# Fitting a minibinder to a cupin surface

A surface that mixes acidic and basic side chains with exposed backbone and a small nonpolar patch poses a chemical problem: a binder must cover the greasy atoms while compensating polar groups for the water they lose. Here that surface belongs to a cupin domain-containing protein from Actinomycetota, and its partner is a 92-residue minibinder.

Target sequence: MHHLNVAACEFEYDDSDPAGYRCGVVRAGALLAAKETAIKLYEIPPGESLCPYHYEYAEEWLFVIEGEVAVRTPDGEQGVRSGALVCFSAGPDGAHKLTNRSAQPSRVILFSSSREPAIAVYPDSDKIGVWPGDDRDSVMLRRSDGDVPYYDGEV

Starting binder: GIDPEFAVELAENQIRSKYNDRGRRQYISEREFRRQVAAVLAFIVLEMQARGLPVDPGALEAARRIAAGLTPAERKVARRIGRNILAVLLSA

Here is the predicted structure of the unmutated complex.
């Protein structure tokens, strides 16, 4: 039986991440050869956010390993601490953004199903991402660029 | 010992997952995918040697050649991923 100690992980940082979104990652599901679920550990430094405000059409779970994180949802922002477990529902009511407003690093687990087709909506920036399962058809679109009529461009 | 086929599977899993960090689902070509997997495998071998674990001399020579062809940033990523994989491979 292979295992990972989440309390003693080495987090990877990507220098290309923009300021405000610079977090560390451990790709735990991939390390343990998970097939049906996506599990990642994140380290969120003080002042950083994990992802832009978004929702998906799959449930996503948050567990706080260490520290605290401010969780923005449609109901407002609420702080949660080590030991907290949160489920973000599929659809708009599950919209969330995680930000570390404390002075210490926070460490969290995020997990969901590992399935495509997948959709994410980013209300703050008016974007929608669609990942059908074939990279040729994957797209990130600005929603304000158009609700194109069904027969537009057809012959 | 360490199962080489499983080490390859975990390296491939890590690179696929990296291009989906935070749900961003970024594109990577097959050629670039293979190149990054090879870099991770090289750093698993180098980390095994650093810990005094048995390493095939031919594999070590190949790993050193691959590592020498990487930028410092590429080495940093491959080493981090390789260390995490090796920790899991040794956890059984």
């Amino acid at each position: 039986m292979h295992h990972l100690n989440v309390a003693a992980c080495e987090f990877e940082y990507d220098d290309s991440d923009p300021a405000g979104y610079r977090c560390g990652v451990v790709r735990a599901g991939a390390l343990l050869a998970a097939k049906e679920t996506a599990i990642k550990l994140y380290e969120i430094p003080p002042g950083e956010s994990l992802c832009p405000y978004h929702y998906e059409y799959a449930e996503e779970w948050l567990f706080v390993i260490e520290g605290e994180v401010a969780v923005r949802t449609p109901d407002g922002e609420q702080g949660v601490r080590s030991g907290a477990l949160v489920c973000f529902s599929a659809g708009p009511d599950g919209a969330h953004k995680l930000t570390n407003r404390s002075a210490q690093p926070s460490r969290v687990i995020l997990f969901s199903s590992s399935r495509e087709p997948a959709i994410a909506v980013y209300p703050d920036s008016d974007k929608i991402g669609v990942w059908p399962g074939d990279d040729r058809d994957s797209v990130m679109l600005r929603r304000s660029d158009g609700d194109v009529p069904y027969y537009d461009g057809e012959v | 010992g360490i199962d080489p086929e499983f080490a390859v599977e975990l390296a491939e899993n890590q690179i696929r997952s990296k291009y989906n960090d935070r749900g961003r689902r970024q594109y990577i070509s097959e050629r670039e995918f293979r190149r990054q997997v090879a870099a991770v495998l090289a750093f698993i071998v180098l980390e095994m040697q650093a810990r005094g674990l048995p390493v095939d001399p031919g594999a070590l020579e190949a790993a050193r050649r691959i590592a020498a062809g990487l930028t410092p940033a590429e080495r940093k990523v491959a080493r981090r991923i390789g260390r995490n994989i090796l920790a899991v491979l040794l956890s059984a």

All structures and binding effects here are computed predictions, not measurements. Each variant is built on and compared with the parent sequence, meaning the best design so far.

## Helix 4 and the target's N-terminal segment

Suppose N84R/A92I is introduced into the binder. What happens to binding? It probably weakens. In helix 4, binder Asn84 hydrogen-bonds to the backbone of target Glu10 and rests against target Leu31. Arginine keeps only the Leu31 contact, and neighbouring binder Arg83 loses its salt bridge to target Glu10. At the binder's tip, Ile92 gives up alanine's contact with target His2. Either larger side chain could be the poor fit, and neither is kept.

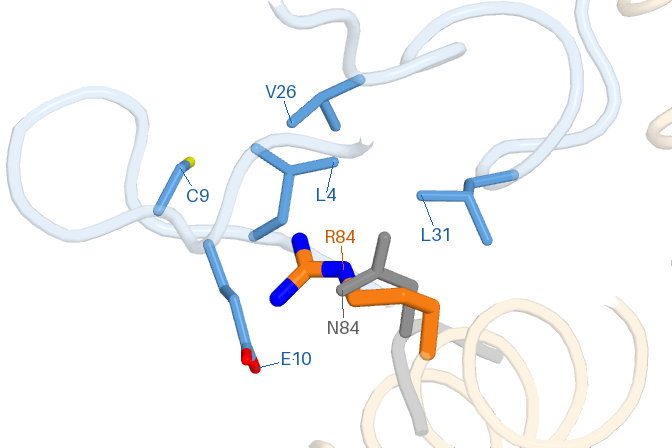
N84R is shown near target Glu10 and Leu31, with the old side chain gray, the new one orange and target residues blue. Here and below, any dashes link polar atoms that lie close in one sampled model; a bond that most other predictions lack is treated as absent in the text.

## Helix 1 and the adjoining loop

Is the K18E variant likely to gain or lose affinity? It is predicted to lose it. Binder Lys18 lies against target Arg27, whereas glutamate hardly reaches that residue despite its complementary charge. Binder Ser17 also loses its hydrogen bonds to target Lys40. The nearby target acids Glu12 and Asp14 may make a negative charge unwelcome.

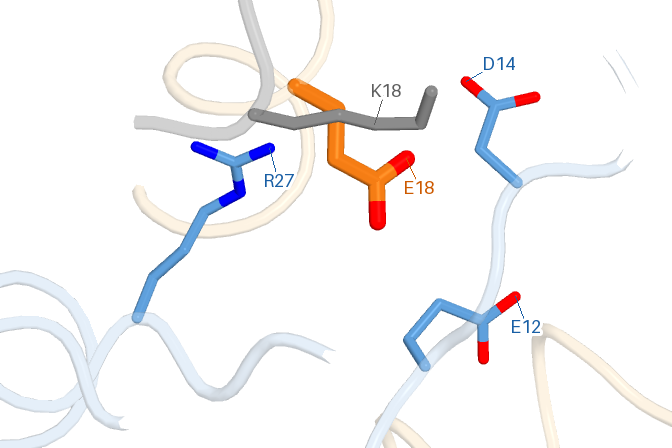
K18E is shown with target Glu12, Asp14 and Arg27.

Does L10W/D21Y make the binder less sticky toward the target? Yes, it is predicted to be less sticky. Binder Asp21 forms salt bridges with target Arg27 and Lys40, while tyrosine finds no lasting partner. Binder Leu10 only grazes the target; Trp10 reaches target His2, but binder Phe6 loses its hold there. Lost charge pairing and crowding are both plausible causes.

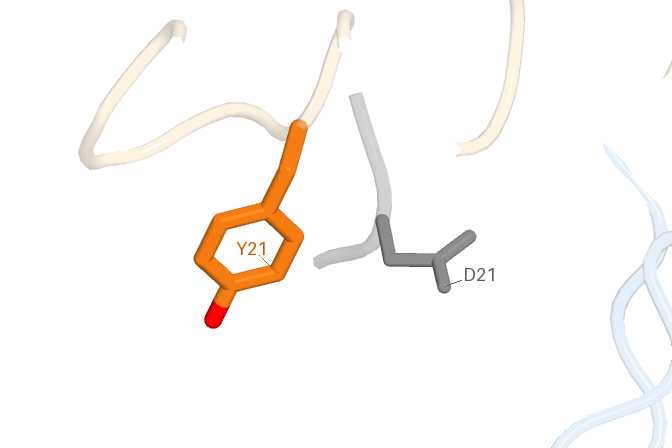
D21Y is shown with the old binder laid onto the new pose and no target residue close enough to draw.

How does L10W/K18D affect the thermodynamic favourability of binding? It drops sharply in the prediction. Binder Trp10 again takes over from Phe6 at target His2. Binder Asp18 gains a salt bridge to target Arg27, but binder Glu9 loses its bridge to target Lys35. A new ion pair need not pay for disruption elsewhere, although the replacements cannot be judged separately here.

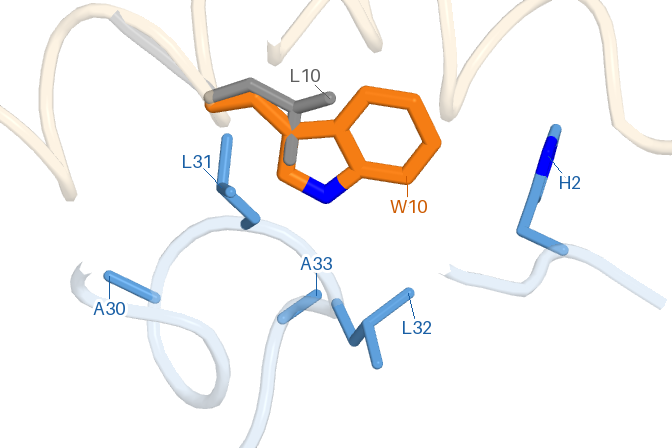
L10W is shown with target His2 and Ala30 through Ala33.

Does L10M/Y27F make the association less stable? Yes, it is expected to. Binder Met10 settles against target Leu31, which leucine only brushed, while Phe27 loses tyrosine's faint contact with target Asp135. Binder Asn13 also loses its hydrogen bond to the backbone of target Ala30, suggesting that helix 1 sits less well.

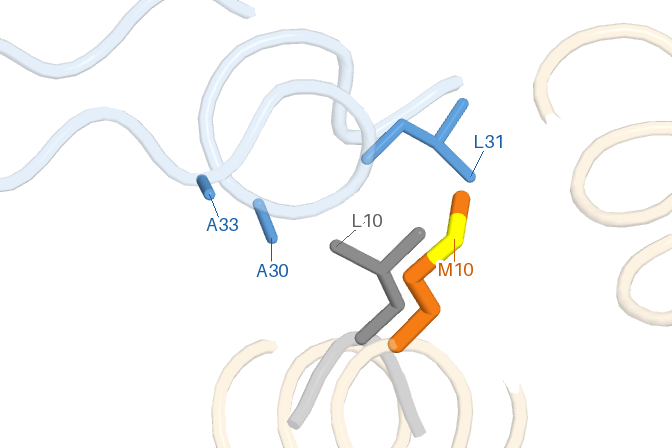
L10M is shown with target Ala30, Leu31 and Ala33.

Suppose the binder carries Q14L/D21N. How does binding respond? It probably changes little. Binder Gln14 hydrogen-bonds to the backbone of target Arg27; leucine trades that bond for broader packing across target Arg27, Ala30 and Leu31. Neutral Asn21 gives up aspartate's salt bridges. Gains and losses may cancel, and the parent sequence stays.

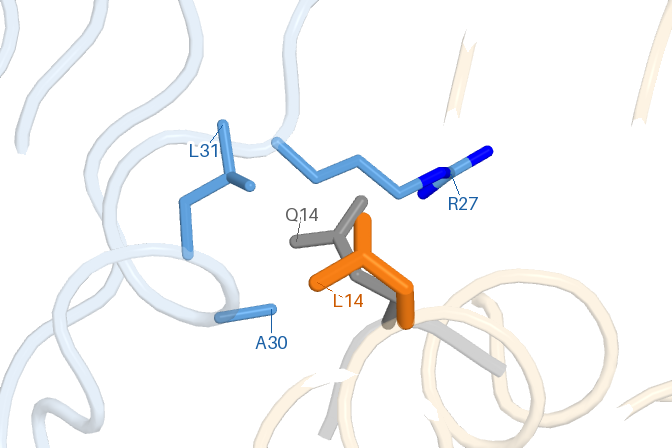
Q14L is shown with target Arg27, Ala30 and Leu31.

Should K18F/K76I gain or lose affinity? Likely neither; affinity probably holds. Binder Phe18 keeps lysine's contact with target Arg27 and adds target Asp14, while Ile76 loses only a marginal contact with target Asp15. Position 18 thus seems to tolerate a neutral ring better than an acid. The starting design remains the parent sequence.

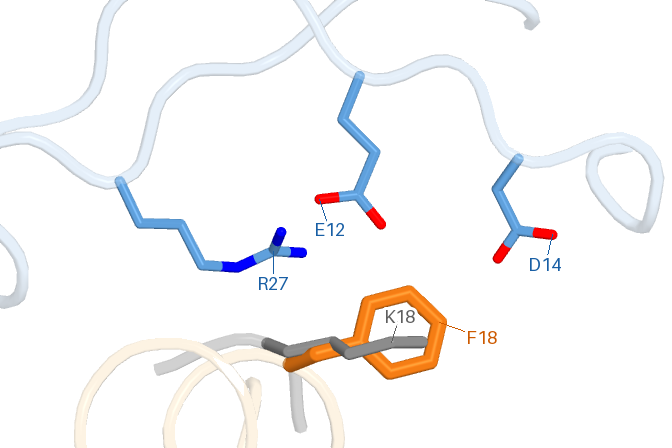
K18F is shown with target Glu12, Asp14 and Arg27.

With R22G, does the binder become less sticky? No, it is predicted to become stickier. Binder Arg22 forms a salt bridge with target Asp17 and hydrogen bonds to the backbone of target Tyr21 and Cys23. Glycine abandons these and merely skims target Trp131. Elsewhere, binder Lys18 gains a salt bridge to target Glu12, and helix 4 adds packing against target Glu10 and Glu12.

The lost contacts do not explain the gain. Perhaps a smaller, more flexible loop residue lets the helices settle better. R22G is carried forward.

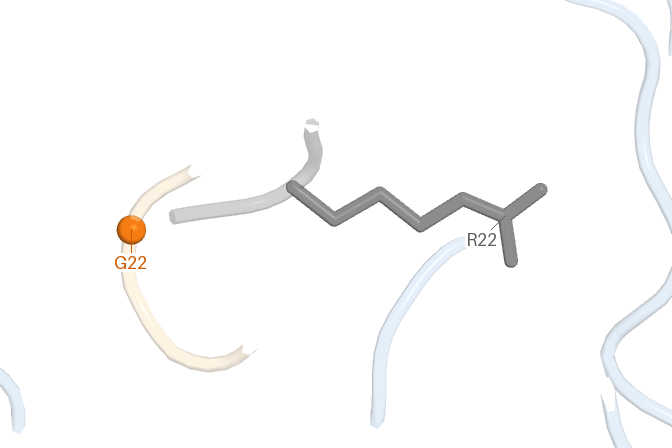
R22G is shown with the old binder laid onto the new pose and no target residue near enough to draw.

## The helical face and its flanking loop

What does N13Q/R80K do to the favourability of binding? It is computed to stay about the same. Binder Gln13 loses asparagine's hydrogen bond to the backbone of target Ala30. Lys80 reproduces arginine's contacts, lying against target Glu10 and bonding to the backbone of target Phe11. The Ala30 bond appears dispensable in this setting, but neither replacement is kept.

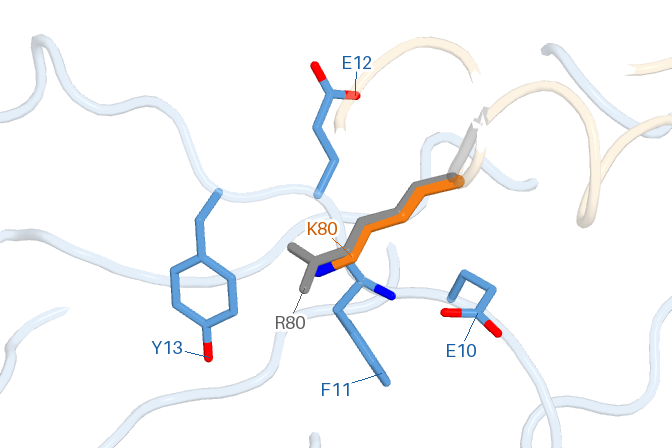
R80K is shown with target Glu10 through Tyr13.

Is the association less stable with Q14I/Q26R? No, it is predicted to be more stable. Binder Ile14 exchanges glutamine's backbone hydrogen bond for nonpolar contact spanning target Ala30 and Leu31, while binder Ser17 gains hydrogen bonds to target Arg27. In the loop, where Gln26 had no lasting partner, Arg26 pairs with target Asp14. Either replacement could supply the gain, and both enter the parent sequence.

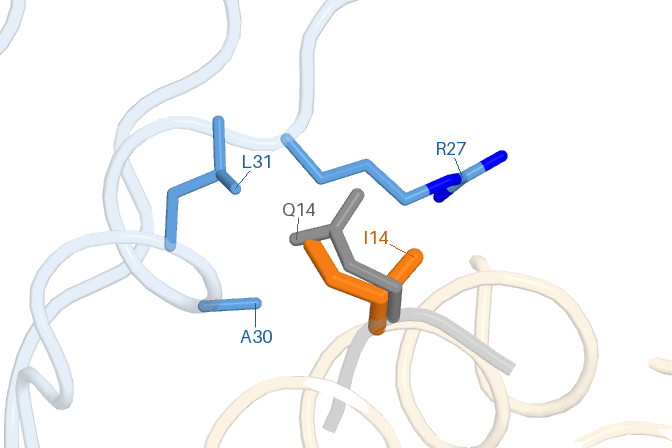
Q14I is shown with target Arg27, Ala30 and Leu31.

Suppose F6Y/R26F is introduced. What happens to binding? It probably weakens. Binder Phe6 touches target His2 and Ala33, but the more polar tyrosine keeps only His2. Phe26 cannot form arginine's salt bridge with target Asp14. This fits a useful role for that bridge without isolating it.

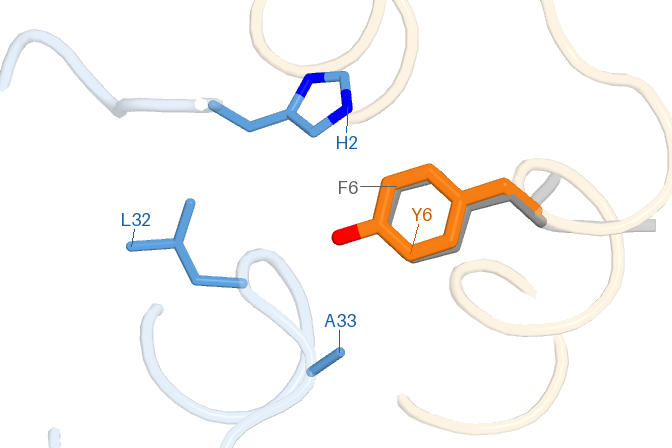
F6Y is shown with target His2, Leu32 and Ala33.

Is the L10I/S91Y variant expected to gain or lose affinity? It is predicted to lose affinity. Isoleucine shifts binder position 10 from target Ala33 to Leu31, and binder Ile85 loses its own contact with Leu31. Tyr91 still lies against target His3, but bonds through its own backbone, whereas serine bonded to the target's backbone. Branching or added bulk may disturb the fit.

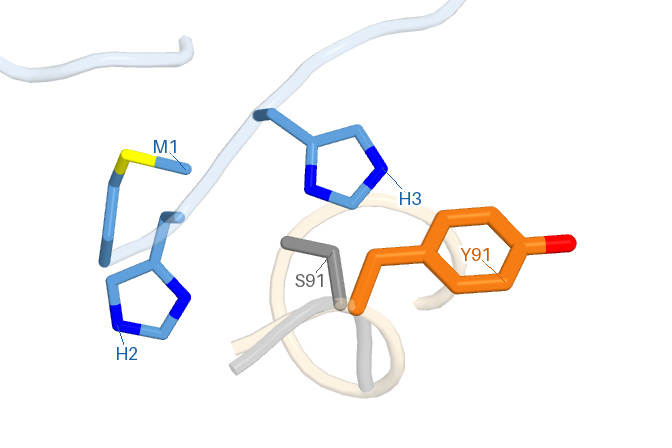
S91Y is shown with target Met1, His2 and His3.

Does N20R leave the binder less sticky? No, it is modelled as about equally sticky. Binder Asn20 scarcely meets target Glu116, whereas arginine forms a salt bridge with target Asp135. Meanwhile, binder Ile85 and Val88 lose contact with target Leu31 and Leu4, respectively. That lost packing, or the cost of desolvating the charges, may offset the bridge. The parent sequence keeps Asn20.

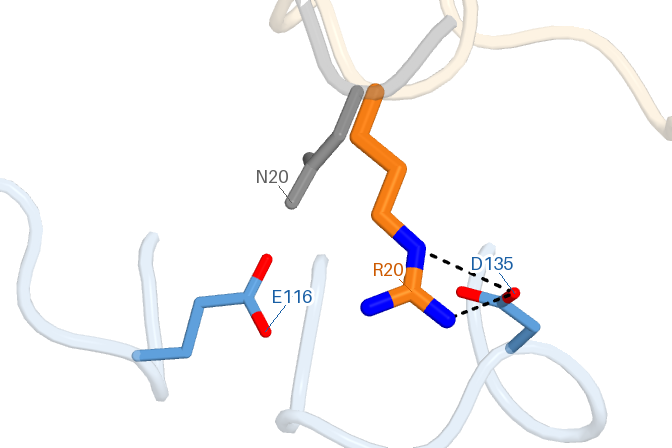
N20R is shown with target Glu116 and Asp135.

## Along helix 1

How is the thermodynamic favourability of binding affected by F6L? It is predicted to be essentially unaffected. Binder Leu6 only grazes target His2, where phenylalanine rested on both His2 and Ala33. Binder Arg80 and Asn84 gain packing against target Glu10, possibly compensating. The ring seems nonessential, though the parent sequence retains it.

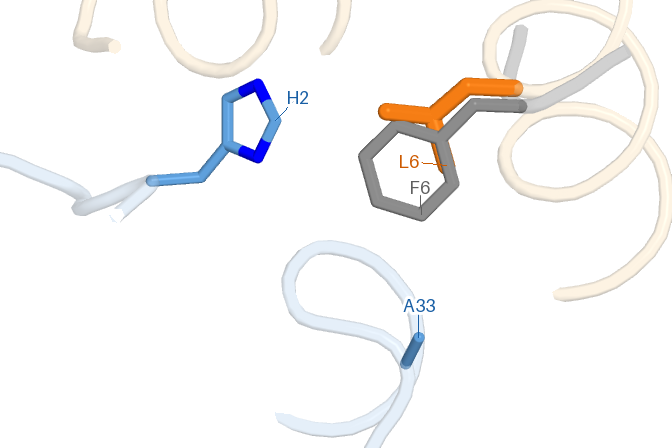
F6L is shown with target His2 and Ala33.

Does I14Y/I44T destabilise the association? No, it is expected to stabilise it. Binder Tyr14 keeps isoleucine's contacts with target Ala30 and Leu31 and extends across target Glu12 and Arg27, hydrogen-bonding to Glu12 and to the Arg27 backbone. Binder position 44, in helix 2, makes no lasting target contact before or after. The new interactions centre on tyrosine, but an indirect contribution from Thr44 cannot be excluded. Both are carried forward.

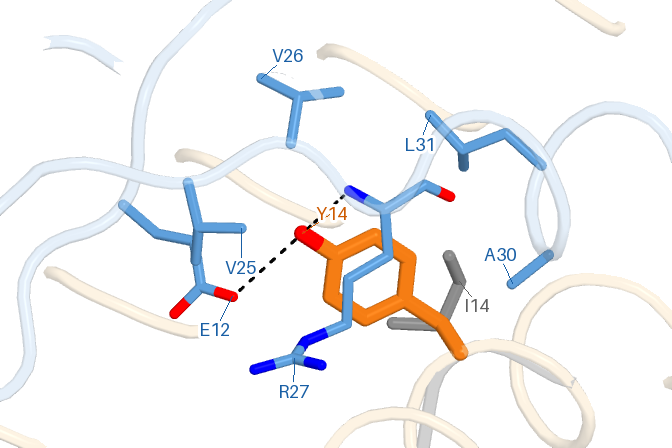
I14Y is shown with target Glu12, Arg27, Ala30 and Leu31.

Suppose Y14F is now introduced. What becomes of binding? It probably weakens greatly. Binder Phe14 still lies against target Arg27 and Leu31, but loses tyrosine's hydrogen bonds and its packing against target Glu12 and Ala30. Only a hydroxyl has been removed, so that group appears to anchor the ring. Leucine and isoleucine are tolerated here in earlier backgrounds, suggesting that the bulkier ring in particular needs this polar anchor.

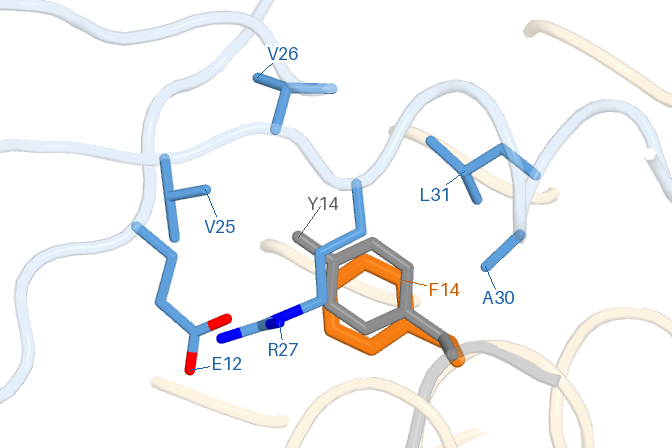
Y14F is shown with target Glu12, Arg27, Ala30 and Leu31.

## The whole interface

The best design overall carries Q14Y/R22G/Q26R/I44T relative to the start. It is predicted to bind far better than the starting binder, and its interface is modelled with confidence.

Final sequence: GIDPEFAVELAENYIRSKYNDGGRRRYISEREFRRQVAAVLAFTVLEMQARGLPVDPGALEAARRIAAGLTPAERKVARRIGRNILAVLLSA

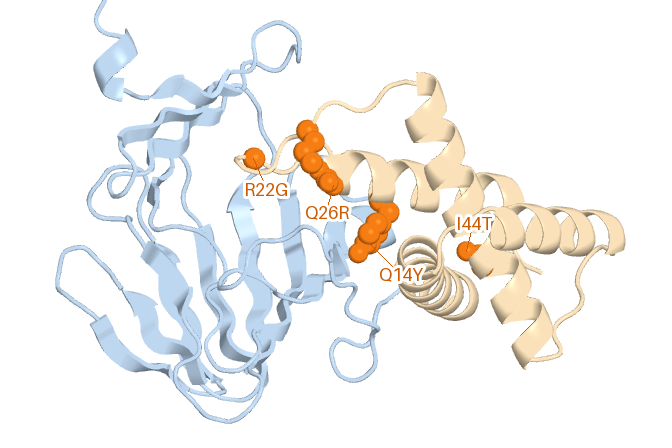
The final complex is shown with the target pale blue, the binder pale orange and side chains that differ from the start as orange spheres.

The predictions favour a binder that covers the target's Ala30 and Leu31 patch while satisfying the polar groups beside it. Tyrosine at binder position 14 does both, and its hydroxyl has the clearest support. In the binder's loop, they favour glycine over arginine at 22 and, less certainly, arginine at 26 facing target Asp14.

The favoured design also pairs binder Lys18 with target Glu12, and binder Asp21 with target Arg27 and Lys40. On helix 4, the small polar side chains of Asn84 and Ser91 meet target backbone, while Val88 supplies nonpolar packing.

The predictions argue against phenylalanine at binder position 14 and acids at 18. Replacing binder Leu10 or enlarging residues 84, 91 and 92 also looks risky, though those replacements appear only in pairs. An added salt bridge is no guarantee of tighter predicted binding, so each new contact should be weighed against what the rest of the interface gives up.